A tryptophan flanked by a glutamate and two arginines lies on a strand of the target, a WYL domain-containing protein. This strand, its neighbours and several serine-rich loops formed the site for a nanobody binder.

Target sequence: MNETEIRRAIQNKLIVEFTYSNHLRVVEPHVLGVCNGSKQILGYQVAGQSSSGGLPEWRRFDLARMSNFRVTTETFPGRRPFPSGQHSPWDQELEIVPA

Starting nanobody: EVQLVESGGGLVQPGGSLRLSCAASGFTFSSDNMYWVRQAPGKGLEWVSEINYNSGSTVYPQSVRGRFTISRDNAKNTLYLQMNSLRPEDTAVYYCAKITFDDDPDGAQAMKLVRGQGTLVTVSS

A model of the two together, with the target as the first chain:
């Protein structure tokens, strides 16, 4: 998994796609950070599938569990107002979507 | 077990003030962002305020900005909401809340809102 591509997507407000737990995830990547030694993103999943909840919804994804990752050319508006995209604590915040 | 207990609600006239309190236990309060949400009769939940655990920065929607102030006292595990210039449309049950991301057997961790039982604020002449 390419951390550099995830940072680019966050900085440029680009939708990403990947497979996670056998589901396609179409995600606005809002934050990249470290939690308990693992790199994760906080993303707003807007399309694809989920067996554990509805869509759209905020989810955290471990970078190590992503496959078939790609950055699309589709943009999203940026930070959402509530929750602000800063609603998850991090051991280290590496990147956050610009306002 | 996470427990959030709100208090301080009541009946107040338009233009009045109330201060809500939330006693927190069962988690490391000083390491969590905290929120107030409200639910007006027959309506869905509305986010009212957010306070960041690290920087102390606060966020408000336009409907309450300049009138409501969220604050916290980490030594007392207590969250506050100072409500000034109250209006009838502020009538709601107010909830203290935190966000968690619960593990999911076959999916990514999904956001969950944990809240208390709420405290009723009625703004009426």

All structures and outcomes here were computed, not measured. Residues are numbered sequentially along each chain, not by an antibody scheme. Each design added one binder mutation to the baseline, the best design so far.

## Design 1: Asp101

The first design had aspartate in place of Phe101, a CDR3 residue that packed against the target's Leu42, Trp58, Arg59, Arg60, His87 and Ser88. Predicted affinity decreased sharply. No reliable binding mode emerged, probably because a small, charged group could not fill the ring's space.

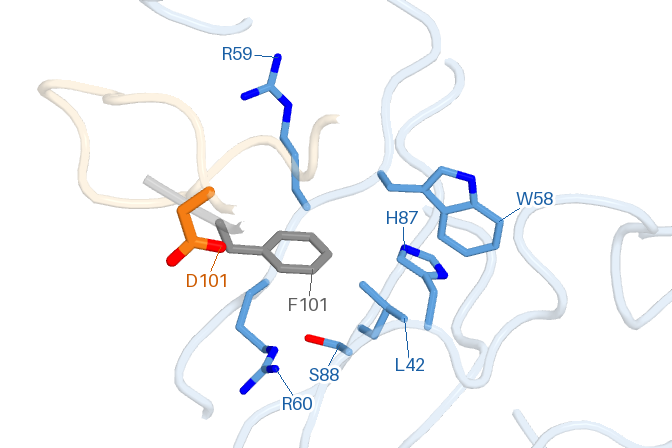
Aspartate (orange) in place of Phe101 (gray), with target residues including Trp58 and His87 in blue. Each close-up shows one of several predicted models, with close polar atoms joined by dashes; the text goes by what most predictions agree on, which may be fewer bonds.

## Design 2: Ser106

Serine went in place of Asp106, which hydrogen-bonded to target Ser51 and, through its backbone, target Ser21. Predicted affinity decreased. Serine made only a backbone hydrogen bond to Ser51, and some packing elsewhere disappeared, suggesting that aspartate helped position CDR3.

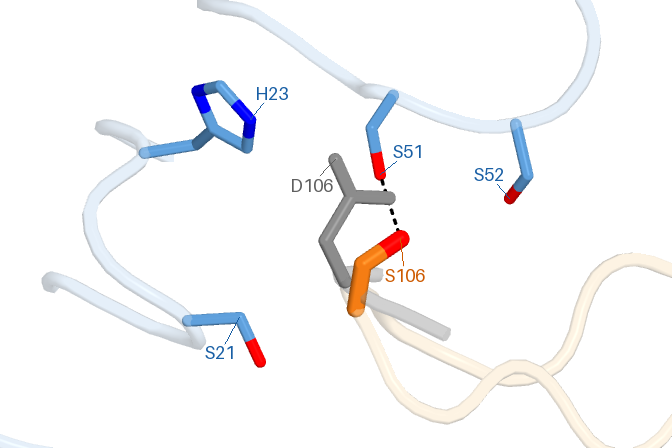
Serine in place of Asp106, near target Ser21 and Ser51.

## Design 3: Gln101

Glutamine in place of Phe101 put a neutral amide where the ring had touched target Leu42, Trp58 and His87. A large decrease in predicted affinity followed. The complex could not be modelled confidently, so charge alone seemed unlikely to explain the aspartate result here.

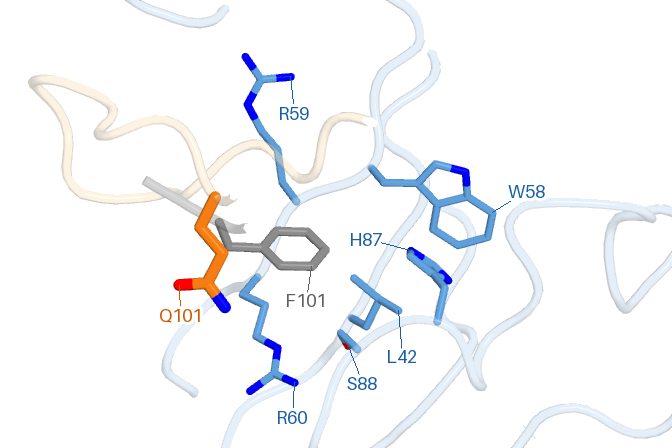
Glutamine in place of Phe101, near target Leu42, Trp58 and His87.

## Design 4: Asp99

This design carried aspartate in place of Ile99, which rested on target Pro83 and His87. Predicted affinity decreased greatly, and no dependable pose was found. Burying a charge against these rings was probably costly.

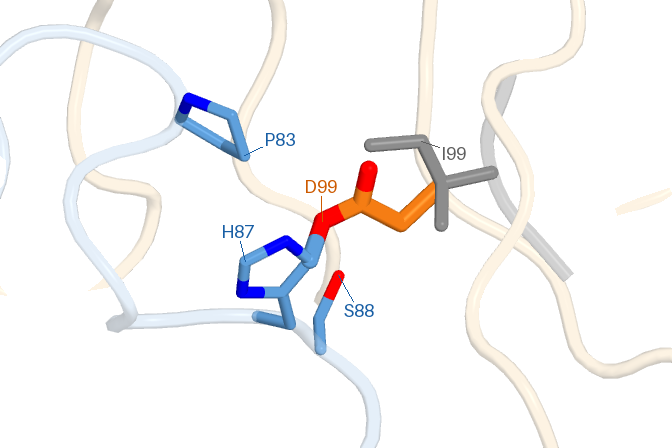
Aspartate in place of Ile99, near target Pro83 and His87.

## Design 5: Tyr33

In CDR1, tyrosine went in place of Asn33, which hydrogen-bonded to the backbone of target Gln86. Predicted affinity increased, and Tyr33 joined the baseline. It hydrogen-bonded to Gln86 while also packing against that residue and target His87. The added surface apparently outweighed a lost contact between binder Tyr53 and target Pro89.

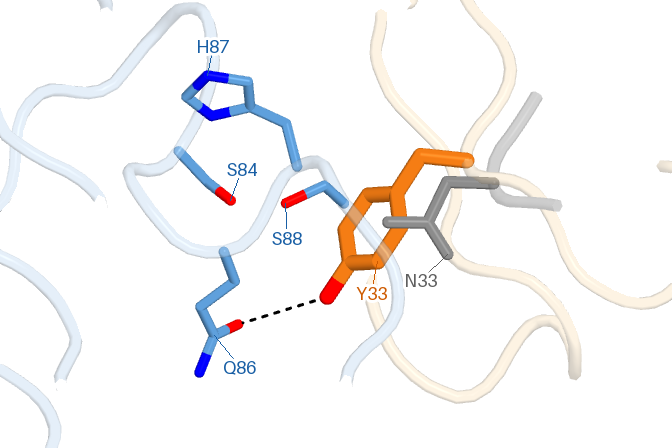
Tyrosine in place of Asn33, near target Gln86 and His87.

## Design 6: Ile50

Isoleucine was tried in place of Glu50, a CDR2 residue that touched target Phe82 and hydrogen-bonded to the side chain and backbone of target Ser84. The mutation decreased predicted affinity. Isoleucine leaned on target Pro83 and Gln86 instead, which likely failed to repay the lost hydrogen bonds.

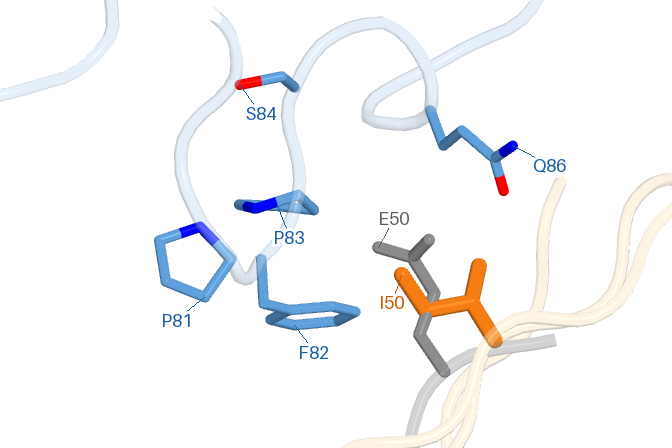
Isoleucine in place of Glu50, near target Phe82, Pro83 and Ser84.

## Design 7: Asp108

Next came aspartate in place of Ala108, which sat in CDR3 against target Tyr20, Arg59 and Phe61. Predicted affinity increased, and the mutation was carried forward with Tyr33. Aspartate kept both aromatic contacts and formed salt bridges with target Arg25 and Arg59. Charge pairing probably drove the gain, although contacts around binder Asp106 also shifted.

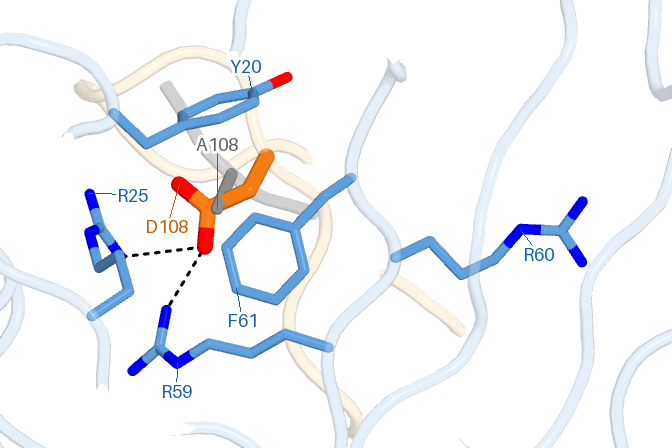
Aspartate in place of Ala108, near target Tyr20, Arg25 and Arg59.

## Design 8: Arg101

Arginine in place of Phe101 brought a long, positive side chain to where the ring had met target Trp58, Arg59 and Arg60. Predicted affinity decreased steeply. No trustworthy pose resulted, plausibly because aromatic packing was lost again, this time with like charges nearby.

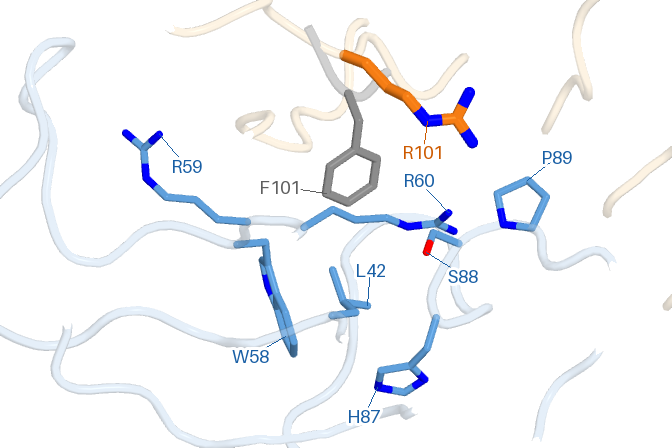
Arginine in place of Phe101, near target Trp58, Arg59 and Arg60.

## Design 9: Asn107

Asparagine went in place of Gly107, a CDR3 residue that only grazed target Tyr20 and Arg65. The result was a decrease in predicted affinity. Asparagine packed against Arg65 and made a backbone hydrogen bond to it, but binder Asp104 lost its salt bridge to target Arg59. A side chain here may have distorted the loop.

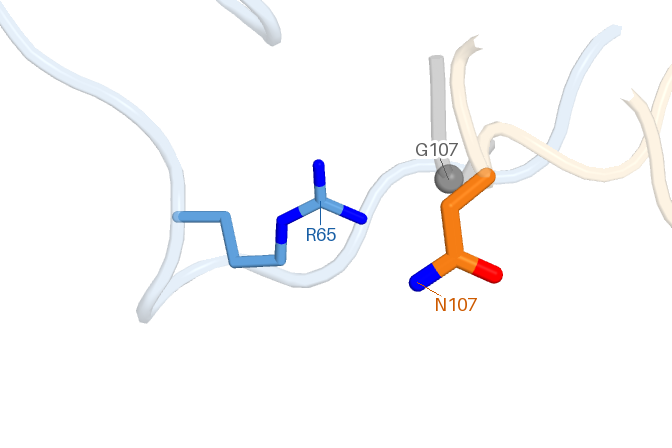
Asparagine in place of Gly107, near target Arg65.

## Design 10: Lys111

This design had lysine in place of Met111, which lay against target Glu57, Trp58 and Pro83 and paired backbone to backbone with Trp58. Predicted affinity decreased. Lysine kept the strand contacts and added a salt bridge to Glu57, but no longer touched Pro83. That nonpolar contact was apparently worth more than the charge pair.

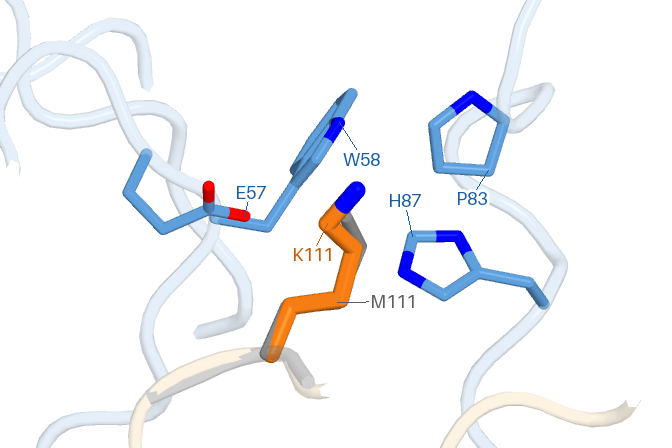
Lysine in place of Met111, near target Glu57, Trp58 and Pro83.

## Design 11: Ile111

Isoleucine in place of Met111 put a branched, nonpolar residue where methionine had spanned target Glu57, Trp58 and Pro83. Predicted affinity decreased markedly. The backbone bond survived, but the Pro83 contact vanished again, and binder Phe101 came off Trp58. Reach and shape seemed to matter beyond hydrophobicity.

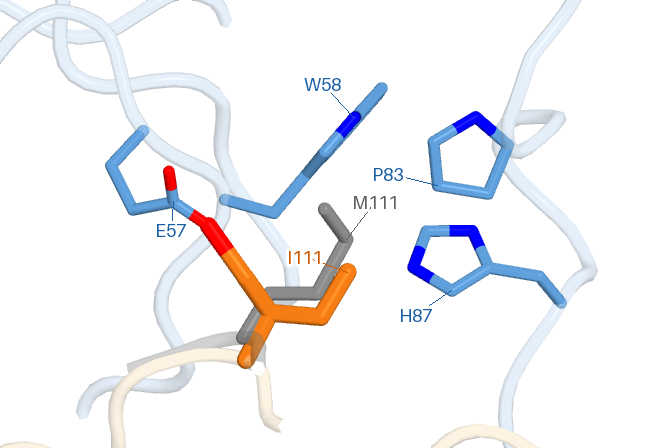
Isoleucine in place of Met111, near target Trp58 and Pro83.

## Design 12: Arg35

Arginine was tried in place of Tyr35, a CDR1 residue resting on target Pro83. The decrease in predicted affinity was large. Arginine merely brushed target Pro83 and His87, and binder Tyr33 lost its hydrogen bond to target Gln86. A flexible, charged chain probably suited proline less than an aromatic face did.

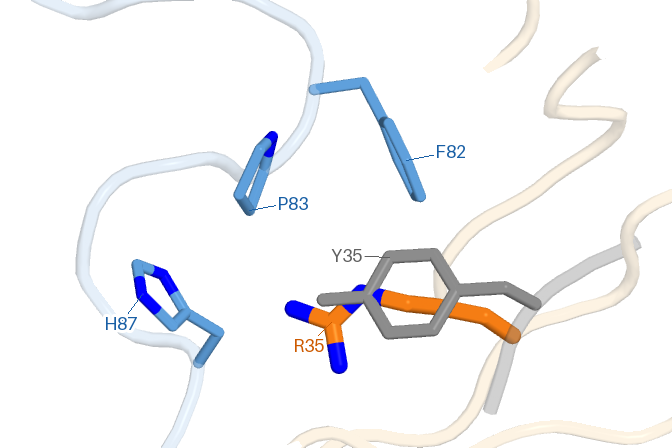
Arginine in place of Tyr35, near target Pro83 and His87.

## Design 13: Val33

Valine went in place of Tyr33, which packed against target Gln86 and His87 and hydrogen-bonded to the Gln86 backbone. This decreased predicted affinity. Valine retained only the His87 contact, likely being too short to reach further, and binder Tyr35 slipped off target Pro83.

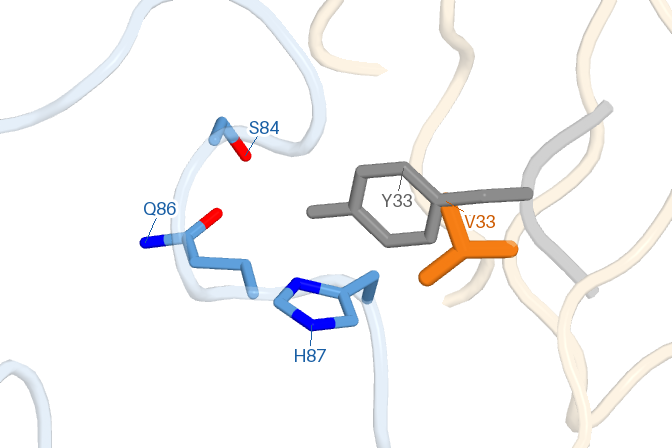
Valine in place of Tyr33, near target Gln86 and His87.

## Design 14: His99

Histidine in place of Ile99 changed the side chain touching target Pro83 and His87. Predicted affinity decreased. Histidine touched only His87, which, together with the aspartate result, suggested a preference for a nonpolar residue that meets both rings.

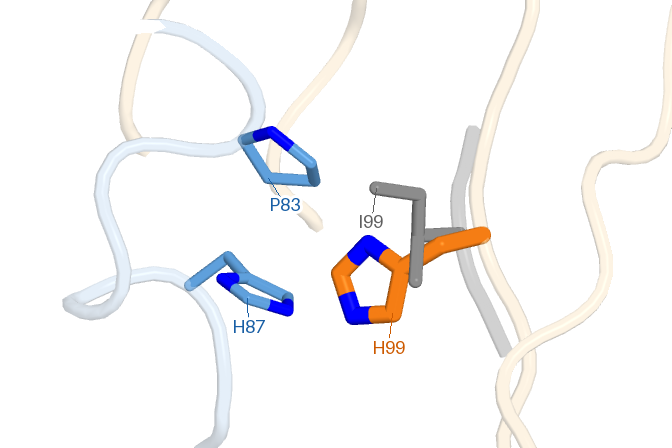
Histidine in place of Ile99, near target Pro83 and His87.

## Design 15: Ile107

This design carried isoleucine in place of Gly107, which had scant contact with target Tyr20 and Arg65. Predicted affinity decreased strongly. Isoleucine hardly engaged the target, while binder Asp104 lost its bonds to target Ser52 and Arg59. As with asparagine, the loop may have needed glycine's small size or backbone freedom.

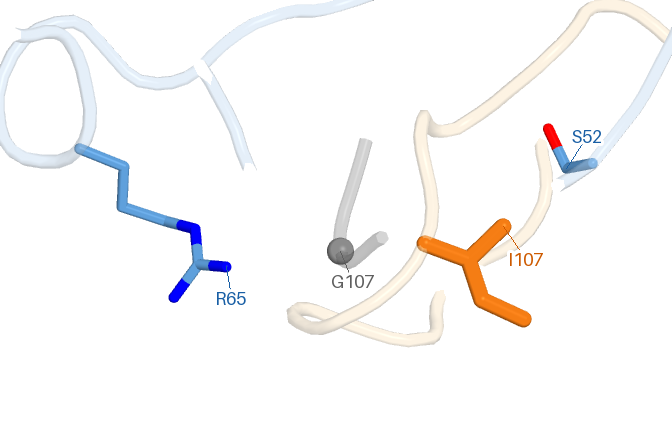
Isoleucine in place of Gly107, near target Ser52 and Arg65.

## Design 16: Glu104

Glutamate went in place of Asp104, a CDR3 residue with a hydrogen bond to target Ser52 and a salt bridge to target Arg59. Predicted affinity increased, and Glu104 entered the baseline. The contacts were unchanged and did not explain the gain, though the longer chain may have reached its partners with less strain.

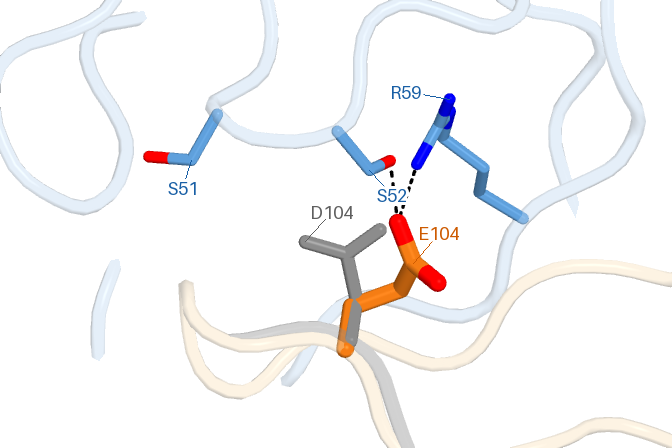
Glutamate in place of Asp104, near target Ser52 and Arg59.

## Design 17: His33

Histidine in place of Tyr33 exchanged the ring that lay against target Gln86 and His87. A decrease in predicted affinity followed. Histidine kept the His87 contact and the hydrogen bond to the Gln86 backbone, but stopped packing against Gln86, and binder Tyr35 again left target Pro83. Tyrosine's larger ring probably covered this loop better.

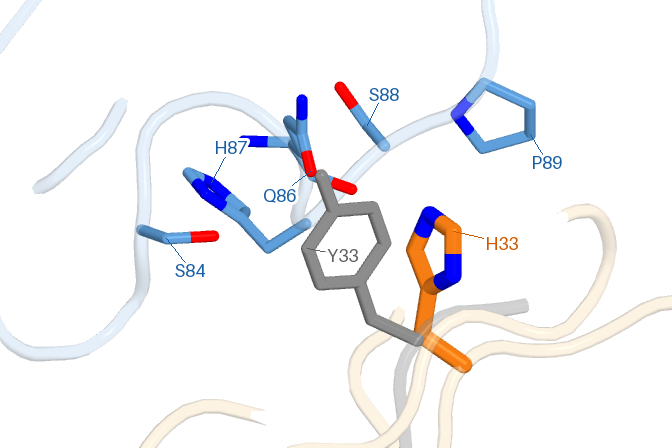
Histidine in place of Tyr33, near target Gln86 and His87.

## What the predictions favored

The best design combined Tyr33, Glu104 and Asp108, with a large increase in predicted affinity over the start and a confidently modelled interface.

Final nanobody: EVQLVESGGGLVQPGGSLRLSCAASGFTFSSDYMYWVRQAPGKGLEWVSEINYNSGSTVYPQSVRGRFTISRDNAKNTLYLQMNSLRPEDTAVYYCAKITFDDEPDGDQAMKLVRGQGTLVTVSS

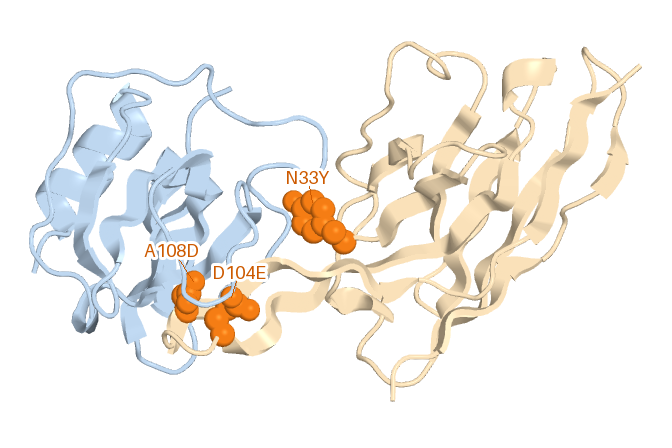
The final complex, with the target pale blue, the binder pale orange and its Tyr33, Glu104 and Asp108 side chains as orange spheres.

The predictions favored a nonpolar core in the binder: an aromatic ring at 101 between the target's strands and its His87 loop, isoleucine at 99, and a long, unbranched methionine at 111 reaching target Pro83. Along that same target loop, they preferred binder tyrosines at 33 and 35 for packing, and glutamate at 50 for hydrogen bonds to target Ser84.

Around this core, they favored acidic binder residues at 104, 106 and 108, facing the target's serines, Arg25 and Arg59, with glycine at 107. They argued against polar or charged replacements in the core, branching at 111, smaller residues at 33, arginine at 35 and added bulk at 107.